The starting design is a 74-residue minibinder that lays two helices and an N-terminal loop against a largely helical face of its target, the ribosomal processing cysteine protease Prp from Clostridia.

Target sequence: MITAKFVYSGDVITEFSVSGHSGSAERGKDIICSAVSSAAYMTVNTLTEIMLLNPEITEKDGFLGIRLTQKEAAAANDLLRGFELHLKELSEIYPNYIKIERGAE

Starting binder sequence: SRYGYEEMKRHFENLYEIGEELLEELEETDPDSDEAEEKRRLLRLIKQELRNIARNFGIGSEDAEELIEEIEEV

Co-folded model of the target and the binder:
Amino acid sequence: MITAKFVYSGDVITEFSVSGHSGSAERGKDIICSAVSSAAYMTVNTLTEIMLLNPEITEKDGFLGIRLTQKEAAAANDLLRGFELHLKELSEIYPNYIKIERGAE
Amino acid sequence: SRYGYEEMKRHFENLYEIGEELLEELEETDPDSDEAEEKRRLLRLIKQELRNIARNFGIGSEDAEELIEEIEEV
Repeated sequence: MITAKFVYSGDVITEFSVSGHSGSAERGKDIICSAVSSAAYMTVNTLTEIMLLNPEITEKDGFLGIRLTQKEAAAANDLLRGFELHLKELSEIYPNYIKIERGAE
Repeated sequence: SRYGYEEMKRHFENLYEIGEELLEELEETDPDSDEAEEKRRLLRLIKQELRNIARNFGIGSEDAEELIEEIEEV
């Protein structure tokens, strides 16, 4: 099961994480893991290379986590909401592989 | 700095291998079966993701382009 978590402060996403996207013997899950990882890294690289923000990034085996200050998150909110929407659509197509969780500070 | 290049390269290589396996298996699968249709669905996802990774991370190969062309024929 791939888990994506989005943390809101008000209407603004300030954190997200993706976990469970590494290594699998199931080919269907491996394909979906790739799709989730691609979207996540494209989002991170947009934050750092295009928007020139400096998020707090945690990378470890099977886990990617991003934390932004309130100001950074406000500037990036459309991007992060677009990423959340993308993963929600994937989870509707592949409900056995992806779980989306929302939290609040 | 750029994040995820090595992870996406690993995914790209893994998708390539899965694609080759599915094409080979499809040749021995009843083309009218539910099993064949599921394999075609997975192949379409592989094609989409190989192209997506290539566009977004600059990863690619001539072998992968040939694989994509084969997928388009099934």

The structures and binding effects described here are all computed predictions, and none should be taken as an experimental result.

At one end of the interface, the binder's loop sets Tyr3 against target Tyr41, Val44 and Ile57. The first helix runs past target Ser37 and Ser34 to the other end, where binder Glu21 and Glu25 form salt bridges with target Arg27. Nearby, binder Leu15 joins Leu42, Leu45 and Ile46 of the second helix around target Ile31.

With the replacement Tyr3Phe, predicted affinity for the target decreases. The new ring in the binder's loop still lies against target Tyr41, Val44 and Ile57, now touches Glu59 too, and the backbone keeps its hydrogen bond to target Asn45. No lost contact explains the drop, although a ring without its hydroxyl may be a poorer neighbor for the acidic Glu59. Tyr3 stays.

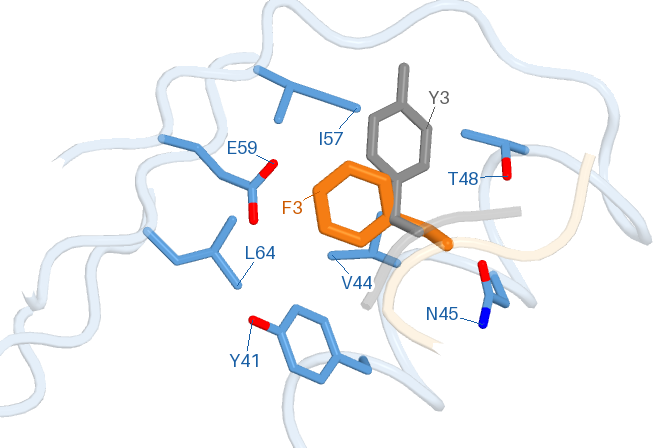
Tyr3Phe beside target Tyr41, Val44, Ile57 and Glu59, with the old side chain in gray, the new one in orange and target residues in blue. Here and below, any dashes link polar atoms that lie close in one sampled model; some don't hold up in repeat predictions, and the text doesn't count them.

Modeling suggests that with His11Asp the binder gains affinity. In the first helix, histidine touches target Cys33 and Ser34 and hydrogen bonds to Ser37, whereas aspartate confines itself to Ser34 and hydrogen bonds there. A short carboxylate plausibly suits that hydroxyl. Elsewhere, binder Glu49 gains a hydrogen bond to target Ser38 and binder Met8 loses touch with target Tyr41, so the effect may not be purely local. This becomes the best design so far.

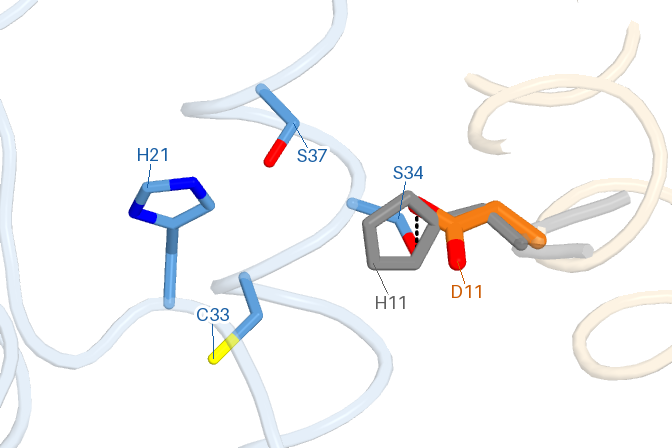
His11Asp with target His21, Cys33, Ser34 and Ser37.

The predicted consequence of adding Glu21Phe and Phe57His is greatly weakened binding. Phe21, in the first helix, can rest against target Arg27 but cannot replace the salt bridge. In the second helix, His57 keeps the old ring's contacts with target Ser38 and Tyr41, adds Met42 and hydrogen bonds to Ser38, while binder Glu49 loses its own bond to that serine. The missing charge pair is a likely cost, but the two replacements cannot be judged separately, and neither is kept.

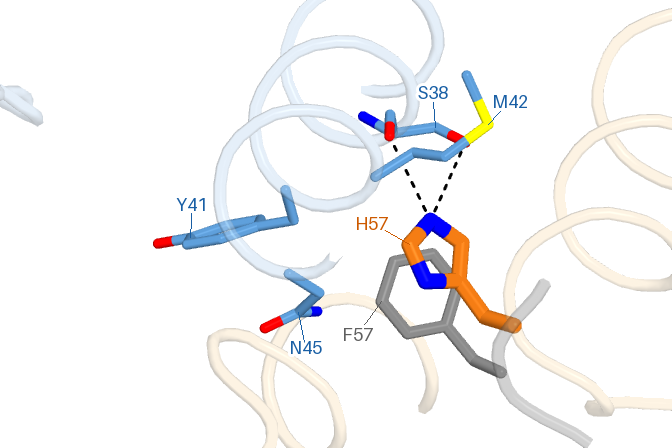
Phe57His with target Ser38, Tyr41, Met42 and Asn45.

Set against the best design so far, the pair Ile18Met and Leu42Trp is predicted to outperform it. Met18, in the first helix, retains isoleucine's contacts with target Arg27 and Ile31 and extends to Asp30. In the second helix, Leu42 reaches only target Ile31, while tryptophan also covers Gly28, Ile32, Tyr94 and Tyr97. The broad indole appears to fill a hydrophobic patch that leucine leaves open, though this design alone cannot apportion the credit. Both replacements are carried forward.

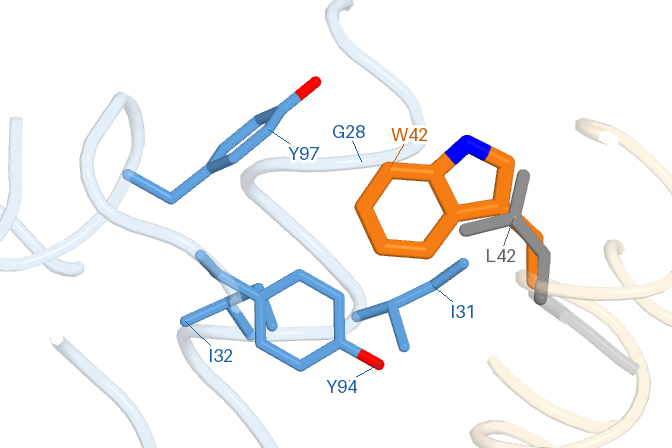
Leu42Trp with target Gly28, Ile31, Ile32, Tyr94 and Tyr97.

What Leu22Ala with Ile46Leu does to computed binding is reduce it sharply. Binder Leu22 lies along target Arg27, which alanine hardly reaches. Leu46 still meets target Ile31, but binder Trp42 loses its contact with that residue, and binder Leu15 comes away from target Ser34. Either the shortened side chain or the altered branching could be loosening this cluster. The pair is dropped.

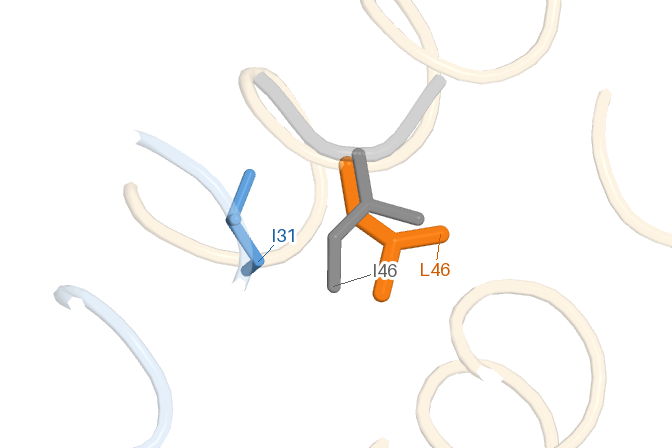
Ile46Leu next to target Ile31.

A design with Tyr3Trp and Trp42Asn seems, in the model, to hurt binding badly. Trp3 preserves the tyrosine's contacts and adds target Glu59, though binder Glu7 now sits close to that like charge. The small, polar Asn42 holds on to target Ile31 alone, giving up Gly28, Ile32, Tyr94 and Tyr97. Uncovering that patch is the more obvious explanation, but the loop replacement may contribute. Tyr3 and Trp42 remain.

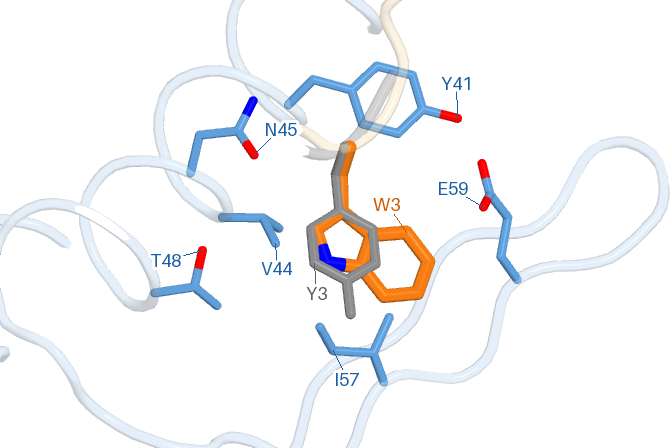
Tyr3Trp with target Tyr41, Val44, Asn45, Ile57 and Glu59.

In the event of Glu49Lys in the binder's second helix, affinity is expected to fall steeply. Glutamate sits against target Ala35, whereas the lysine design cannot be placed on the target with any certainty. Reversing a charge in the middle of the interface may be disruptive, but there are no reliable new contacts to show how. The binder keeps Glu49.

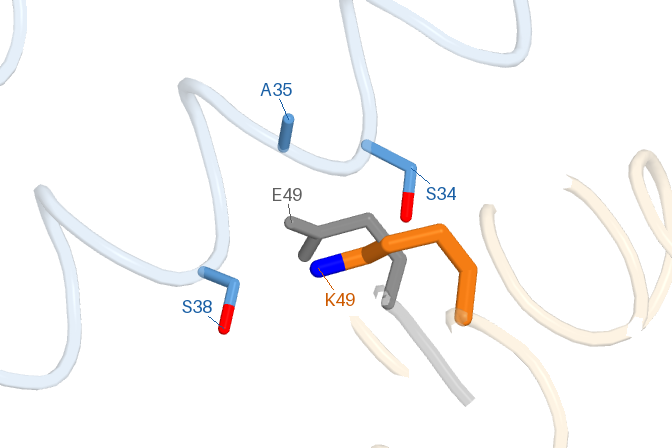
Binder replacement Glu49Lys with target Ser34, Ala35 and Ser38.

Modeling suggests that with Ser1Ala the binder retains about the same affinity. In the best design so far, this terminal serine only grazes target Asn45, while alanine makes a backbone hydrogen bond to the target's Glu49. Such a bond needs no particular side chain, and serine makes it too in the starting design, which may be why little changes. Ser1 stays.

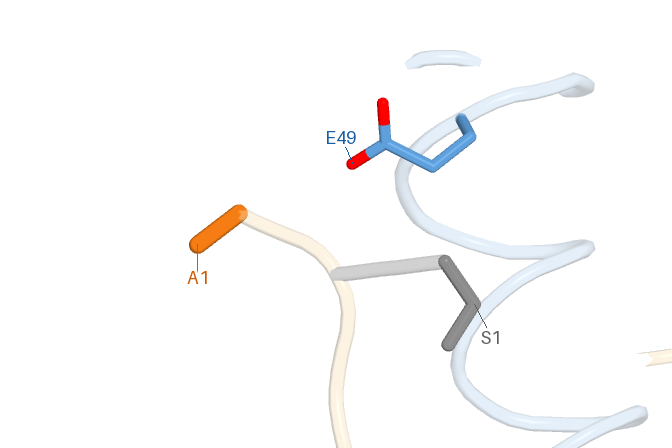
Ser1Ala near target Glu49, with the old binder laid onto the new pose.

The computed consequence of Gly4Leu together with Glu7Ser is much weaker binding. Gly4, in the loop, scarcely meets target Tyr41, while leucine reaches Tyr41, Val44 and Asn45. These are the very partners that binder Tyr3 now loses, including its backbone hydrogen bond, so leucine seems to displace its neighbor. In the first helix, Ser7 still touches target Tyr41 but lacks glutamate's hydrogen bonds to Ser37 and Tyr41. Either loss could matter, and neither replacement is kept.

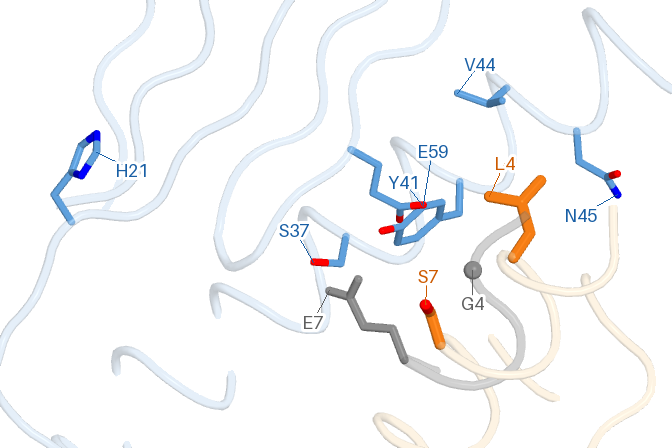
Gly4Leu and Glu7Ser with target Ser37, Tyr41, Val44 and Asn45.

Compared with the best design so far, Asp11Glu is predicted to underperform. Both acids touch target Ser34 and hydrogen bond to it, so the contacts do not account for the difference. Perhaps the longer, more flexible side chain pays more to make the same bond. Asp11 is retained.

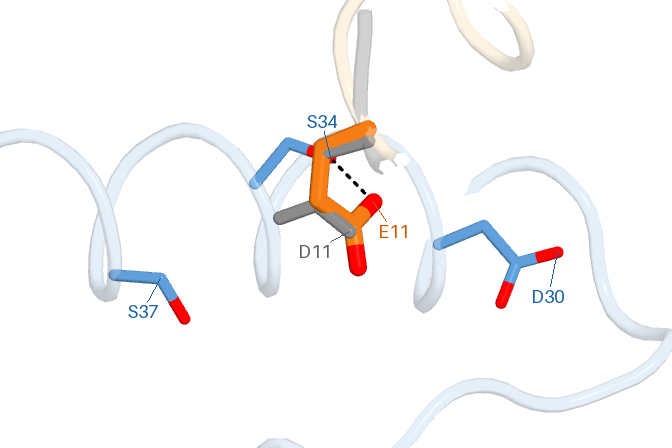
Asp11Glu with target Asp30, Ser34 and Ser37.

What Tyr3Arg does to modeled binding is essentially nothing. Arginine keeps the contacts with target Tyr41 and Ile57 and the backbone bond to Asn45, and trades Val44 for a salt bridge with Glu59. The charge pair may offset the lost packing. Taken with the phenylalanine result, this suggests that a long side chain with a polar tip suits the site better than a bare ring. Tyr3 stays in place.

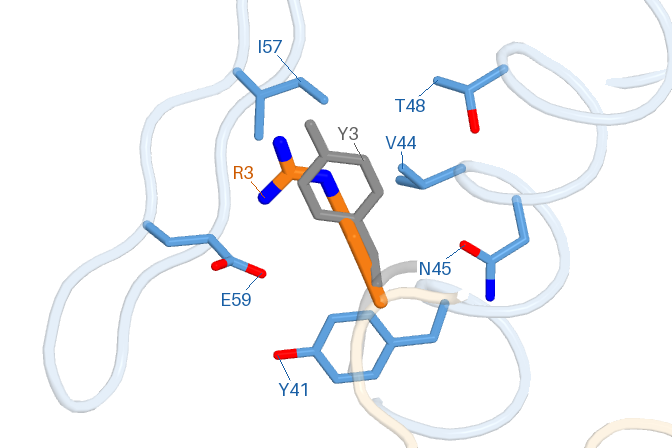
Tyr3Arg with target Tyr41, Val44, Ile57 and Glu59.

Met18Ile, a return to the starting residue, seems to help predicted binding. Isoleucine stays against target Arg27 and Ile31 but withdraws from Asp30, which now takes a hydrogen bond from binder Asn14. The shorter side chain may leave room for a better partner for that carboxylate. This becomes the best design so far. It differs from the earlier His11Asp design only by Trp42, so the tryptophan can now take the credit for the gain it shared with Met18.

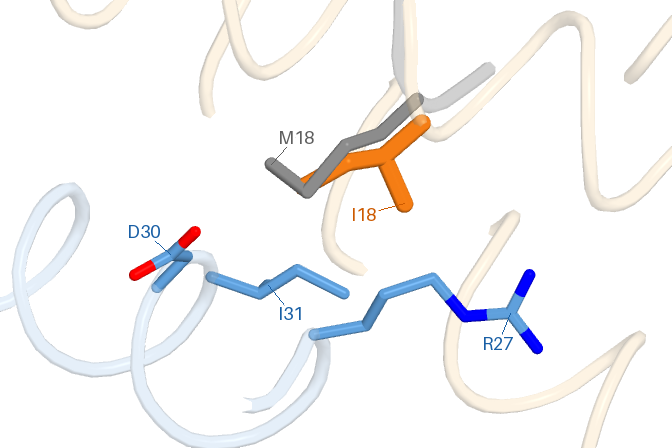
Met18Ile with target Arg27, Asp30 and Ile31.

With Ser1Lys and Tyr3Val both in the loop, affinity is expected to decrease. Lys1 makes the same backbone hydrogen bond to target Glu49 that serine now does. Val3 keeps target Tyr41 and the bond to Asn45 but falls short of Val44 and Ile57. That lost reach is the likelier cause, although the lysine is not tested alone. Both are set aside.

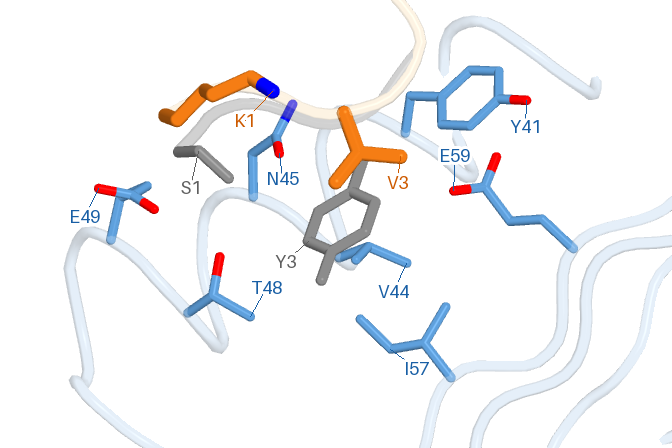
Ser1Lys and Tyr3Val with target Tyr41, Val44, Asn45, Glu49 and Ile57.

Modeling suggests that with Arg2His and Gly4Met the binder loses affinity. Arg2 only brushes target Asn45 and Glu49, and histidine finds no lasting partner. Met4 settles onto target Tyr41 and Val44, and again binder Tyr3 loses both, along with its backbone bond to Asn45. Leucine and methionine thus disturb the loop in the same way, which argues for glycine, though each comes with a second replacement. The loop is left as it is.

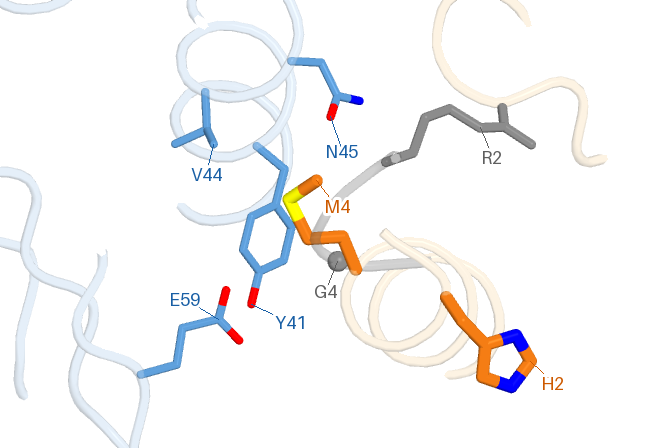
Arg2His and Gly4Met with target Tyr41, Val44, Asn45 and Glu59.

The predicted consequence of Asp11His with Arg55Ala is roughly preserved binding. His11 touches target Cys33 and Ser34 and this time hydrogen bonds to both Ser34 and Ser37. Meanwhile, binder Glu7 loses its bond to Ser37 and nears the like charge of target Glu59, and binder Asn14 lets go of target Asp30. Position 55, in the second helix, has no stable contact with either side chain. Aspartate's earlier advantage may therefore depend on its surroundings, or Ala55 may compensate indirectly. Neither replacement is adopted.

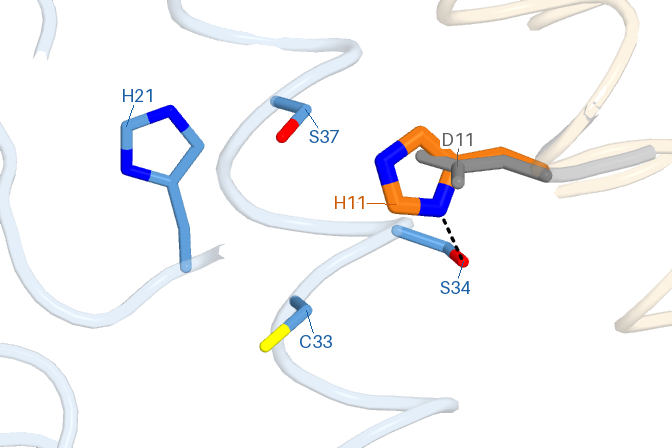
Asp11His with target His21, Cys33, Ser34 and Ser37.

The combination of Glu7Lys and Ile18Glu falls behind the best design so far in predicted binding. Lys7 still touches target Tyr41 but makes neither of glutamate's hydrogen bonds to Ser37 and Tyr41. Glu18 abandons the packing against target Arg27 and Ile31 and brings a negative charge close to Asp30. Binder Asn14 also loses its hydrogen bond, and binder Glu21 its salt bridge. Both replacements plausibly cost something, and both are discarded.

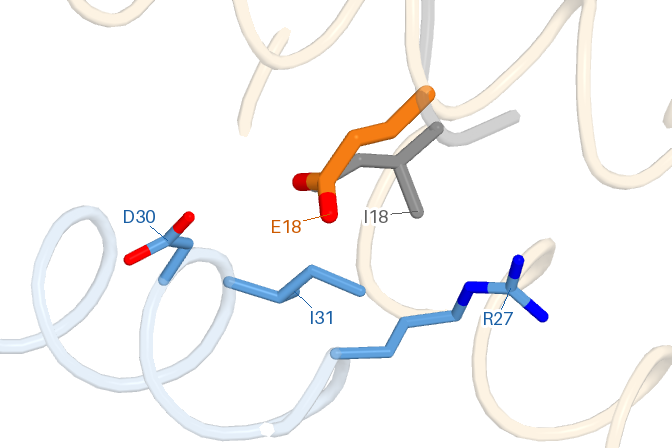
Ile18Glu with target Arg27, Asp30 and Ile31.

The best design overall is the one reached with Met18Ile, which differs from the start only by His11Asp and Leu42Trp. It is predicted to bind far better than the starting design, and its interface is modeled with confidence.

Final binder sequence: SRYGYEEMKRDFENLYEIGEELLEELEETDPDSDEAEEKRRWLRLIKQELRNIARNFGIGSEDAEELIEEIEEV

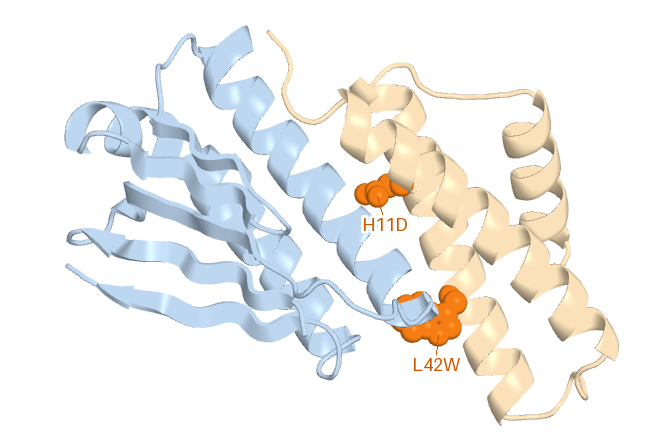
The whole final complex, with the target in pale blue, the binder in pale orange and the replaced side chains, Asp11 and Trp42, as orange spheres.

Against this target, the predictions favor a large aromatic side chain at binder position 42, spanning target Ile31, Ile32, Tyr94 and Tyr97, with binder Leu15, Ile18, Leu45 and Ile46 completing the hydrophobic cluster around Ile31. Target Arg27 appears best served by acids at binder positions 21 and 25, with Leu22 alongside. Along the target's serines, the predictions favor keeping binder Glu7 and Glu49 and placing aspartate at position 11, where histidine may do as well in some settings. In the loop, position 3 suits a long side chain with a polar end, tyrosine or arginine, with glycine next to it.

The predictions discourage phenylalanine at binder position 3, glutamate at 11, methionine at 18 and especially lysine at 49. On the less certain evidence of paired replacements, they also disfavor bulk at position 4, small side chains at 3, 22 or 42, an acid at 18 beside target Asp30, and giving up the acids at 7 or 21.